A minibinder against a sigma-70 region 2 domain

A phenylalanine, with a glutamate beside it and an arginine a turn further along the helix, marked this site on an RNA polymerase sigma-70 region 2 domain-containing protein from Micrococcales. The binder was an 80-residue helical minibinder. All structures were predicted, and every verdict on binding was calculated from those models rather than measured.

Target sequence: MSTDNEIIERSRESPGAFAEVFDRHARTVHRYAARRLDAGVADDVMSETFLVAFERRTAFDGSANALPWLLGIATNLIKKHAPLEARAWKGNFQC

Starting binder: MAELVLRLFRALKKYGGVSARELFEAAEAFIPYIREGKEDEIESLLDEYEEYAEEGNIEEARKILKEIRKIIREFLRERQ

That phenylalanine was the target's Phe54, which formed a mostly helical, nonpolar surface with Phe18, Ala19, Phe22 and Leu51. Around it lay the acidic Asp43, Asp44, Glu48 and Glu55, and the basic Arg57. The binder's first helix ran along the stretch from Asp43 to Leu51, while its second covered Pro15 to Phe22 and the region around Phe54. Each mutant was built on, and compared with, the best design up to that point, called the reference. All substitutions were in the binder.

1. The first mutant combined L6R, E28F and R35N. Leu6, in the first helix, had rested on the target's Glu48 and Leu51. In the second helix, Glu28 had touched Pro15 and Phe54 and formed a salt bridge with Arg57, while Arg35 had no regular partner. The combination was computed to be strongly unfavorable, and the binder could not be placed reliably. Losing both an ion pair and a nonpolar contact may have been responsible, but the substitutions could not be separated.

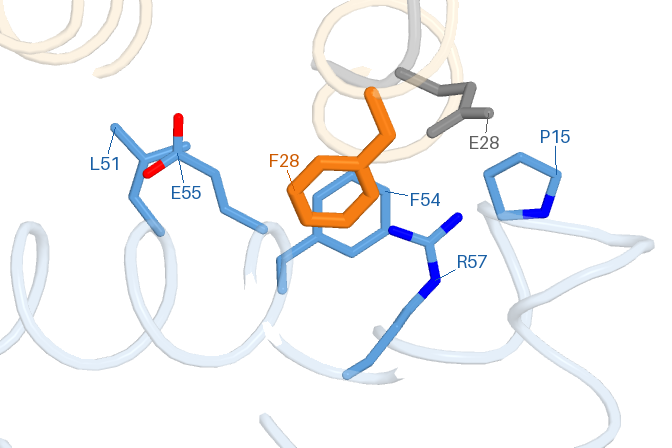
E28F, overlaid on the reference pose near the target's Pro15, Phe54 and Arg57, with the old side chain gray, the new one orange and target residues blue. Here and below, any dashes link polar atoms that lie close in one sampled model; some don't hold up in repeat predictions, and the text doesn't count them.

2. F9I, F24W and A27F came next. The binder's Phe9 had lain against the target's Ser47 and Leu51, Phe24 among Phe18, Ala19, Phe22 and Phe54, and Ala27 against Phe54. The result was a large predicted loss, with no dependable model of the complex. All the new side chains were hydrophobic, which suggested a problem of shape: bulkier rings may have crowded Phe54, or isoleucine may have been a poor stand-in for a flat ring.

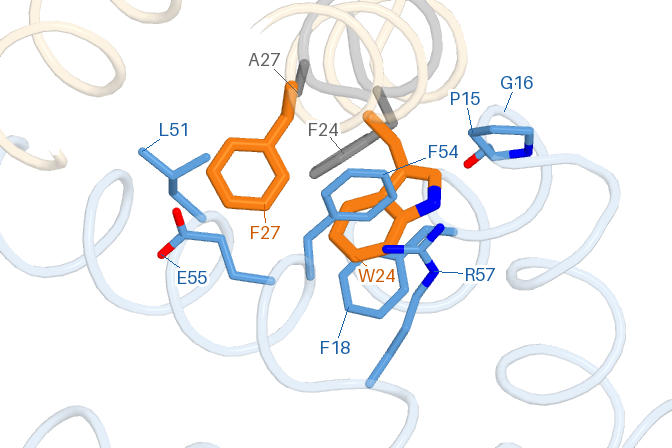
F24W and A27F, overlaid on the reference pose near the target's Phe18, Leu51 and Phe54.

3. L6K, F9H and A27I replaced the binder's Leu6 and Phe9, which shared the target's Leu51, and Ala27, which faced Phe54. This mutant was predicted to bind worse. Lys6 formed a salt bridge with Glu48 but left Leu51, while His9 and Ile27 kept their predecessors' partners. The binder also shifted, pulling its Val5 off Leu51 and its Arg10 off Asp44. A more polar ring at position 9 or extra bulk at 27 could have disturbed the fit, though no substitution could be singled out.

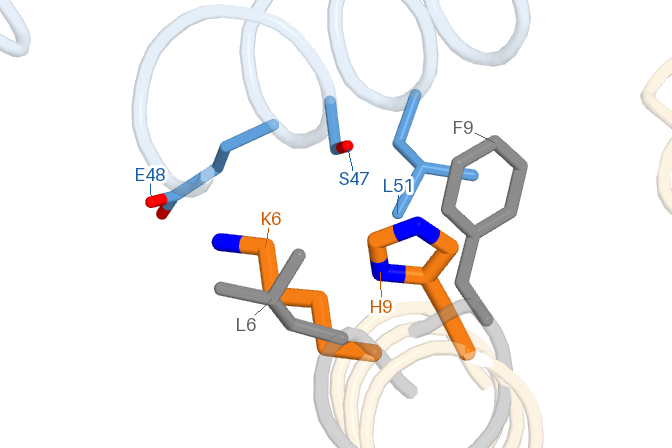
L6K and F9H beside the target's Ser47, Glu48 and Leu51.

4. V5T altered a first-helix valine that had leaned on the target's Leu51. The calculation favored it, and this mutant became the reference. Thr5 only grazed Leu51 and Glu55, so the contacts did not explain the gain. Threonine keeps valine's shape while swapping a methyl for a hydroxyl, which may have suited a partly wet edge. In this reference, the binder's Lys13 also reached Phe22, and its Arg10 touched Ser47.

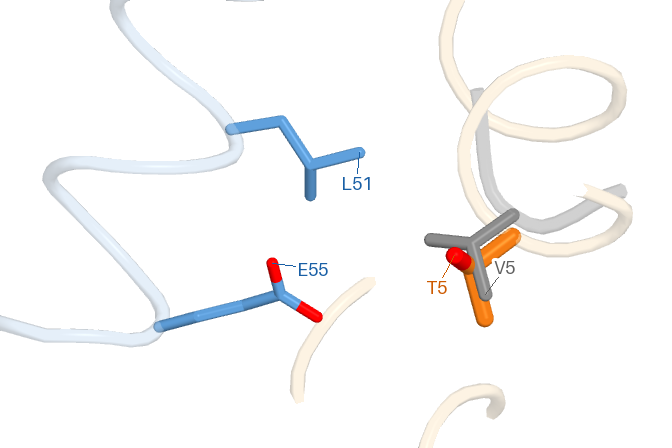
V5T near the target's Leu51 and Glu55.

5. A2H placed a histidine near the start of the first helix, where alanine had made no lasting contact. Predicted binding was essentially unchanged, and the reference stayed as it was. His2 found no steady partner either, although the binder's Met1 now touched the target's Leu51. Position 2 seemed too peripheral for this exchange to matter alone.

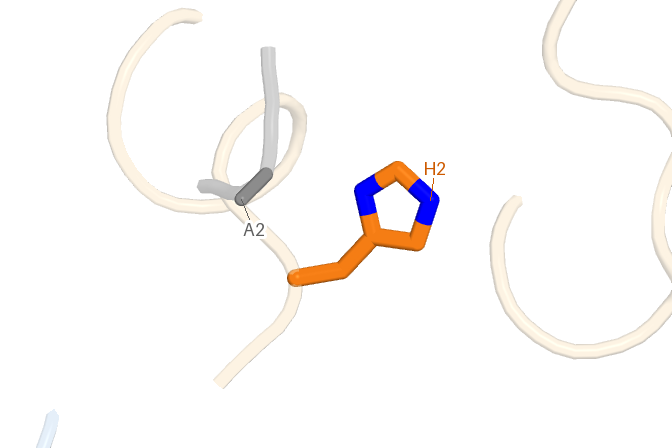
A2H, with the old binder overlaid on the new pose and no target residue near enough to draw.

6. F9V, A20Y and I31K involved both helices. Phe9 had covered the target's Ser47 and Leu51, Ala20 had met Ala19, and Ile31 had lain along Glu55. The mutant was a much poorer predicted binder. Val9 retained only Leu51, and Tyr20 moved onto Phe22. The binder's Lys13 lost Phe22, and its Phe24 picked up Phe50. Lys31 paired with Glu55 but came close to the like charge of Arg57. Reduced coverage, crowding and repulsion were all plausible causes.

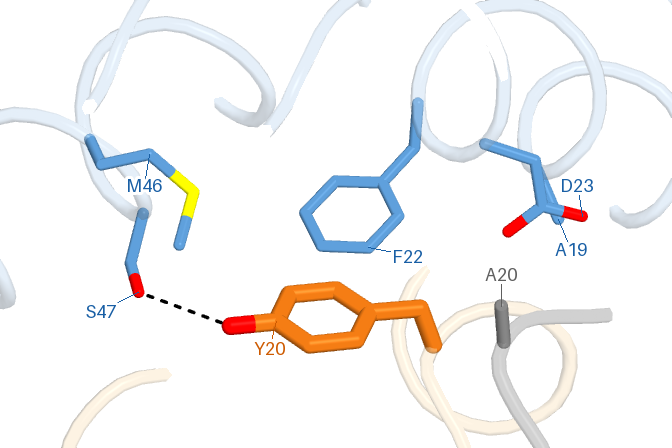
A20Y near the target's Ala19, Phe22 and Asp23.

7. L6D and E25F changed the leucine that touched the target's Glu48 and Leu51 and a second-helix glutamate that lay over Gly16. The pair was heavily disfavored by the calculation, which gave no trustworthy binding arrangement. Aspartate would have put a negative charge beside Glu48, and phenylalanine may have been too large for the close approach to Gly16. Neither was tested alone.

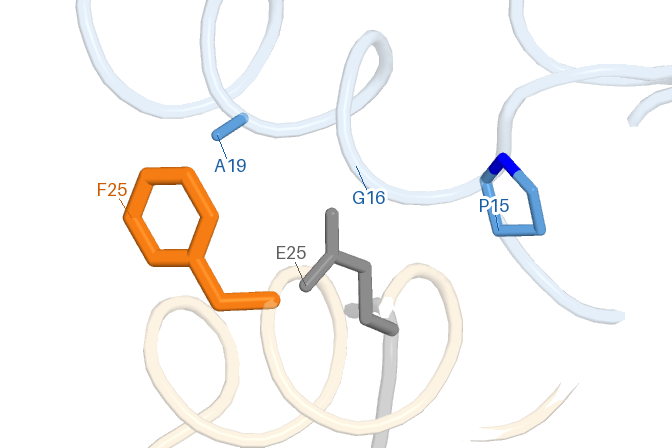
E25F near the target's Pro15, Gly16 and Ala19.

8. R21S and F24Y both fell in the second helix, where Arg21 had touched the target's Gly16 and Phe24 had sat among Phe18, Ala19, Phe22 and Phe54. A large predicted loss followed. Ser21 stayed against Gly16, but Tyr24 no longer reached Phe22. The binder's Glu25 gained contact with Pro15 and a hydrogen bond to the Gly16 backbone, evidently without compensating. A hydroxyl in nonpolar surroundings was one suspect, though the loss of the arginine could not be excluded.

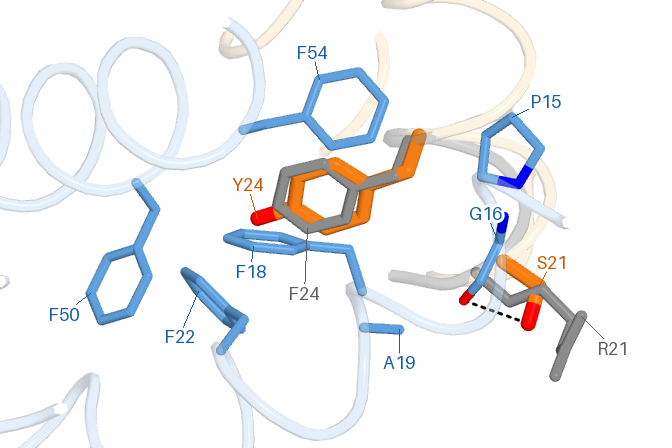
F24Y and R21S near the target's Gly16, Phe18, Ala19, Phe22 and Phe54.

9. F24Y was then made alone, adding just a hydroxyl to the ring that lay within the target's aromatic cluster. It was predicted to bind far worse. Tyr24 still touched Phe18, Ala19, Phe22 and Phe54, so the partners themselves gave no warning. Burying a hydroxyl without a hydrogen-bond partner is costly, and that was the likely penalty here. This substitution could have accounted for the previous mutant's outcome by itself.

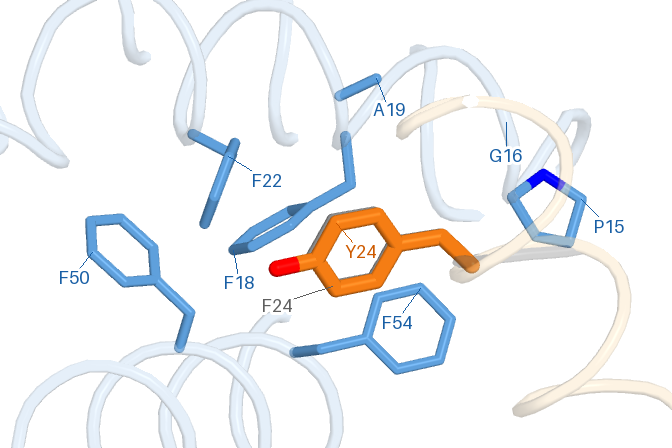
F24Y among the target's Phe18, Ala19, Phe22, Phe50 and Phe54.

10. F9N and E25K replaced the ring lying on the target's Ser47 and Leu51 and the glutamate over Gly16. Together they were computed to be very unfavorable, and the binder's position became uncertain. A small polar amide would have covered Leu51 poorly, although the charge reversal at position 25 may also have contributed. Every replacement of Phe9 had accompanied a predicted loss, but always alongside other substitutions.

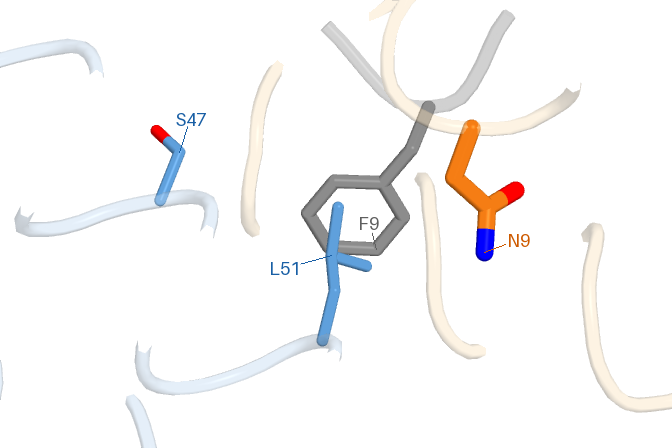
F9N near the target's Ser47 and Leu51.

11. A2H returned, this time with R10I. Ala2 had no steady partner, whereas Arg10, in the first helix, had touched the target's Asp44 and Ser47 and formed a salt bridge with Asp44. The mutant was a better predicted binder and became the reference, carrying both substitutions forward. Ile10 lay against Asp44, and His2 brushed Glu55. Since A2H alone had been neutral, R10I was the likelier source, perhaps with help from the histidine. An exposed salt bridge often contributes little, and a compact, less flexible side chain may have fitted better.

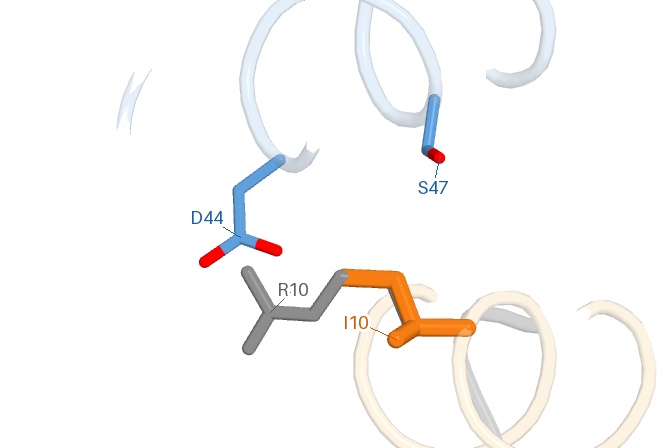
R10I beside the target's Asp44 and Ser47.

12. K13V shortened a first-helix lysine that had lain against the target's Phe22 and paired its charge with Asp43. The calculation disfavored the substitution. Val13 lost both interactions and made only a glancing contact with Ser47. Valine was probably too short to reach Phe22, and its β-branched side chain is also less well suited to a helix.

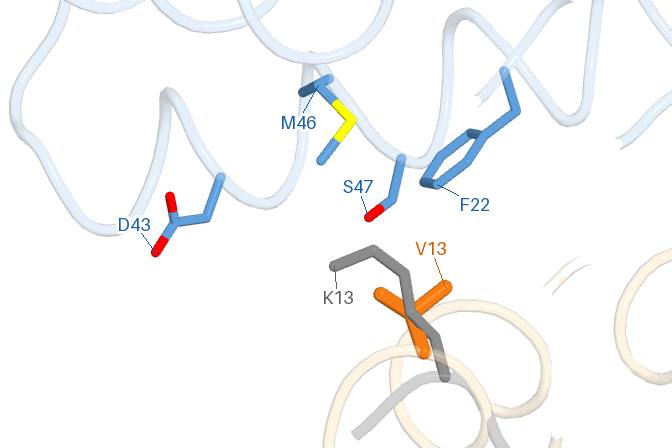
K13V near the target's Phe22, Asp43 and Ser47.

13. E25R and A27L altered the second-helix residues facing the target's Gly16 and Phe54, respectively. The predicted loss was large. Arg25 scarcely reached Gly16, and Leu27 only skimmed Leu51 and Phe54. Elsewhere, the binder's Lys13 came off Phe22 and its Ile31 off Glu55. Larger side chains giving less contact suggested that the helix had been propped away from the target, though either substitution might have done it.

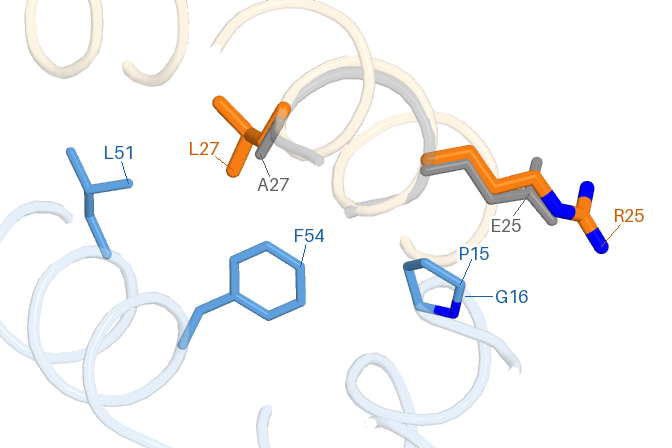
E25R and A27L near the target's Pro15, Gly16, Leu51 and Phe54.

14. K13L again replaced the lysine that bridged the target's Phe22 and Asp43. This was computed to be about neutral and was not kept. Leu13 had no salt bridge and lightly touched Phe22 and Ser47. The ion pair with Asp43 therefore seemed dispensable, and leucine's longer reach or greater helix preference probably explained its difference from valine.

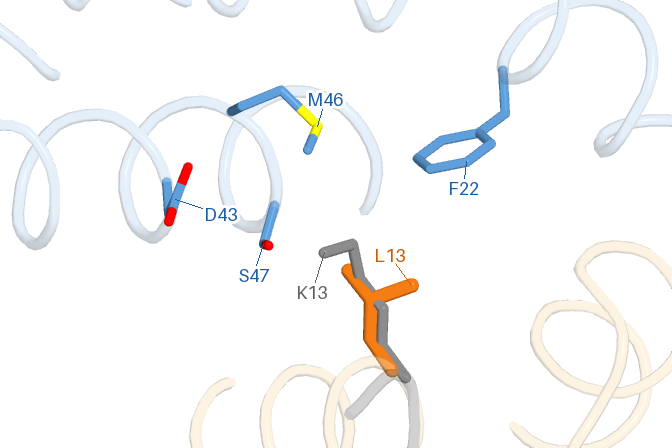
K13L near the target's Phe22, Asp43 and Ser47.

15. M1S, K14R and A20V were introduced together. Neither the terminal Met1 nor the first-helix Lys14 had a steady partner, while Ala20 had touched the target's Ala19. This was a predicted gain, and all three passed into the new reference. Ser1 and Arg14 stayed clear of the target, but Val20 spanned Ala19 and Phe22. The binder's His2 also gained a hydrogen bond to Glu48, and its Glu28 slipped off Phe54. Modest extra nonpolar bulk at position 20 was an attractive explanation, but A20V was never isolated.

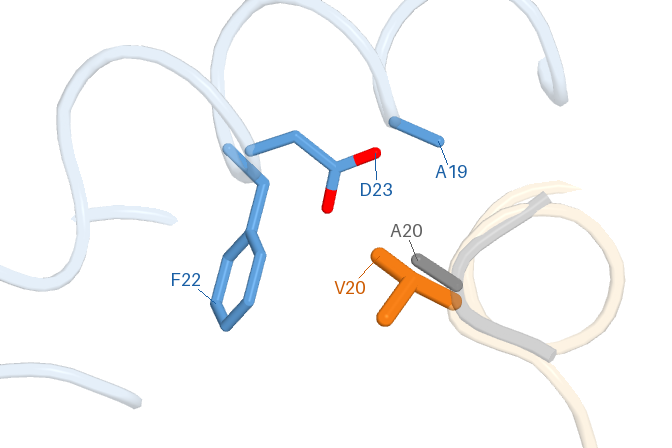
A20V beside the target's Ala19, Phe22 and Asp23.

16. L6K and K13L exchanged residue types along the first helix, where Leu6 had met the target's Glu48 and Leu51 and Lys13 had met Phe22 and Asp43. The mutant was a poorer predicted binder. Lys6 touched only Glu48, and Leu13 lay against Phe22 and Ser47 with no salt bridge. K13L had been neutral in the preceding reference, so the cost could have come from L6K, the pairing or the changed background.

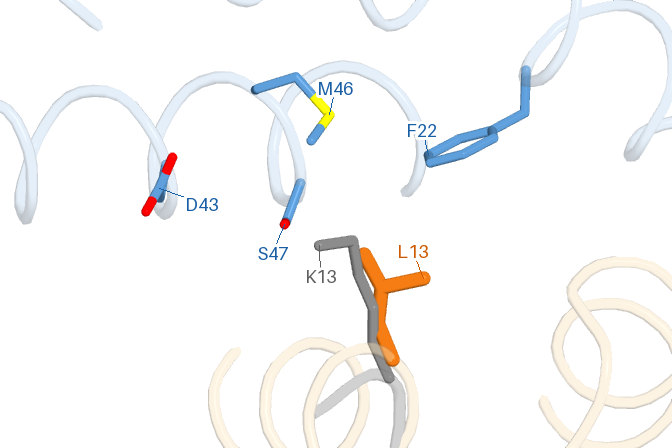
K13L near the target's Phe22, Asp43, Met46 and Ser47.

17. L6K alone tested the leucine lying across the target's Glu48 and Leu51. Predicted binding hardly moved, and the reference was retained. Lys6 kept Glu48 and gave up Leu51, while the binder's Lys13 gained Ser47. Each half of the previous mutant had thus been tolerated separately, albeit in different references, suggesting that small costs had added up.

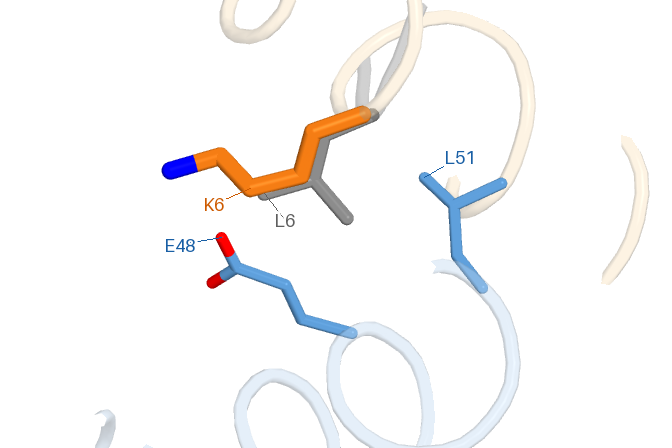
L6K beside the target's Glu48 and Leu51.

18. L6K was paired with R21A, removing the leucine on the target's Glu48 and Leu51 and the arginine over Gly16. The calculation neither favored nor disfavored this mutant, and it was not adopted. Lys6 formed a salt bridge with Glu48, and Ala21 still met Gly16. The binder's Phe24 added Phe50, while its Glu25 touched Pro15 and hydrogen-bonded to the Gly16 backbone. The long arginine appeared unnecessary, and the added contacts brought no net predicted benefit.

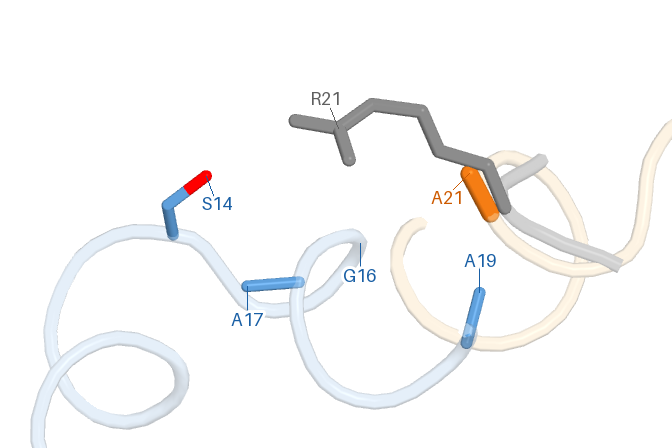
R21A near the target's Ser14, Gly16, Ala17 and Ala19.

The best design was mutant 15, which carried M1S, A2H, V5T, R10I, K14R and A20V. It was predicted to bind far better than the starting binder, and its interface was modelled with confidence.

Final binder: SHELTLRLFIALKRYGGVSVRELFEAAEAFIPYIREGKEDEIESLLDEYEEYAEEGNIEEARKILKEIRKIIREFLRERQ

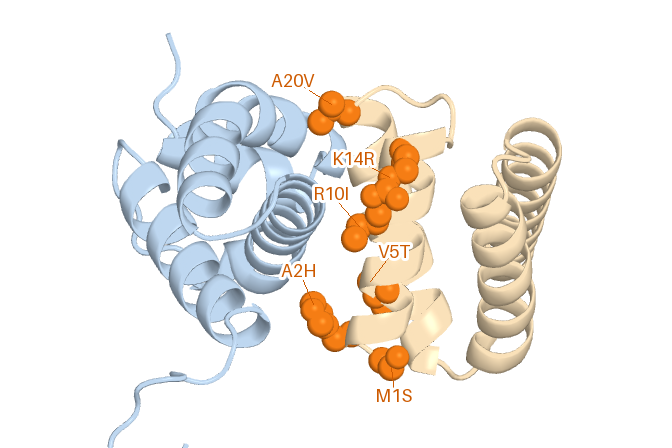
The whole final complex, with the target pale blue, the binder pale orange and side chains that differ from the start as orange spheres.

The predictions favored, most clearly, a phenylalanine at binder position 24 against the target's Phe18, Ala19, Phe22 and Phe54, where even an added hydroxyl was costly. They also supported phenylalanine at 9 over Ser47 and Leu51, alanine at 27 against Phe54 and glutamate at 25 over Gly16, although these were only changed in combinations. Around that core they favored threonine at 5 beside Leu51, isoleucine at 10 against Asp44 and Ser47, and probably valine at 20 against Ala19 and Phe22. Position 13 did best with a side chain long enough to reach Phe22, either lysine or leucine.

At the rim, the favored design paired its His2 with the target's Glu48, Glu28 with Arg57, and Arg35 with Glu55, with Ile31 lying against Phe54 and Glu55. Position 6 accepted leucine or lysine, and 21 tolerated alanine. The predictions argued against polar groups in the aromatic cluster and, less directly, against shrinking Phe9, enlarging Ala27, or placing like charges beside Glu48 or Arg57. Overall, they favored a close nonpolar fit over additional salt bridges.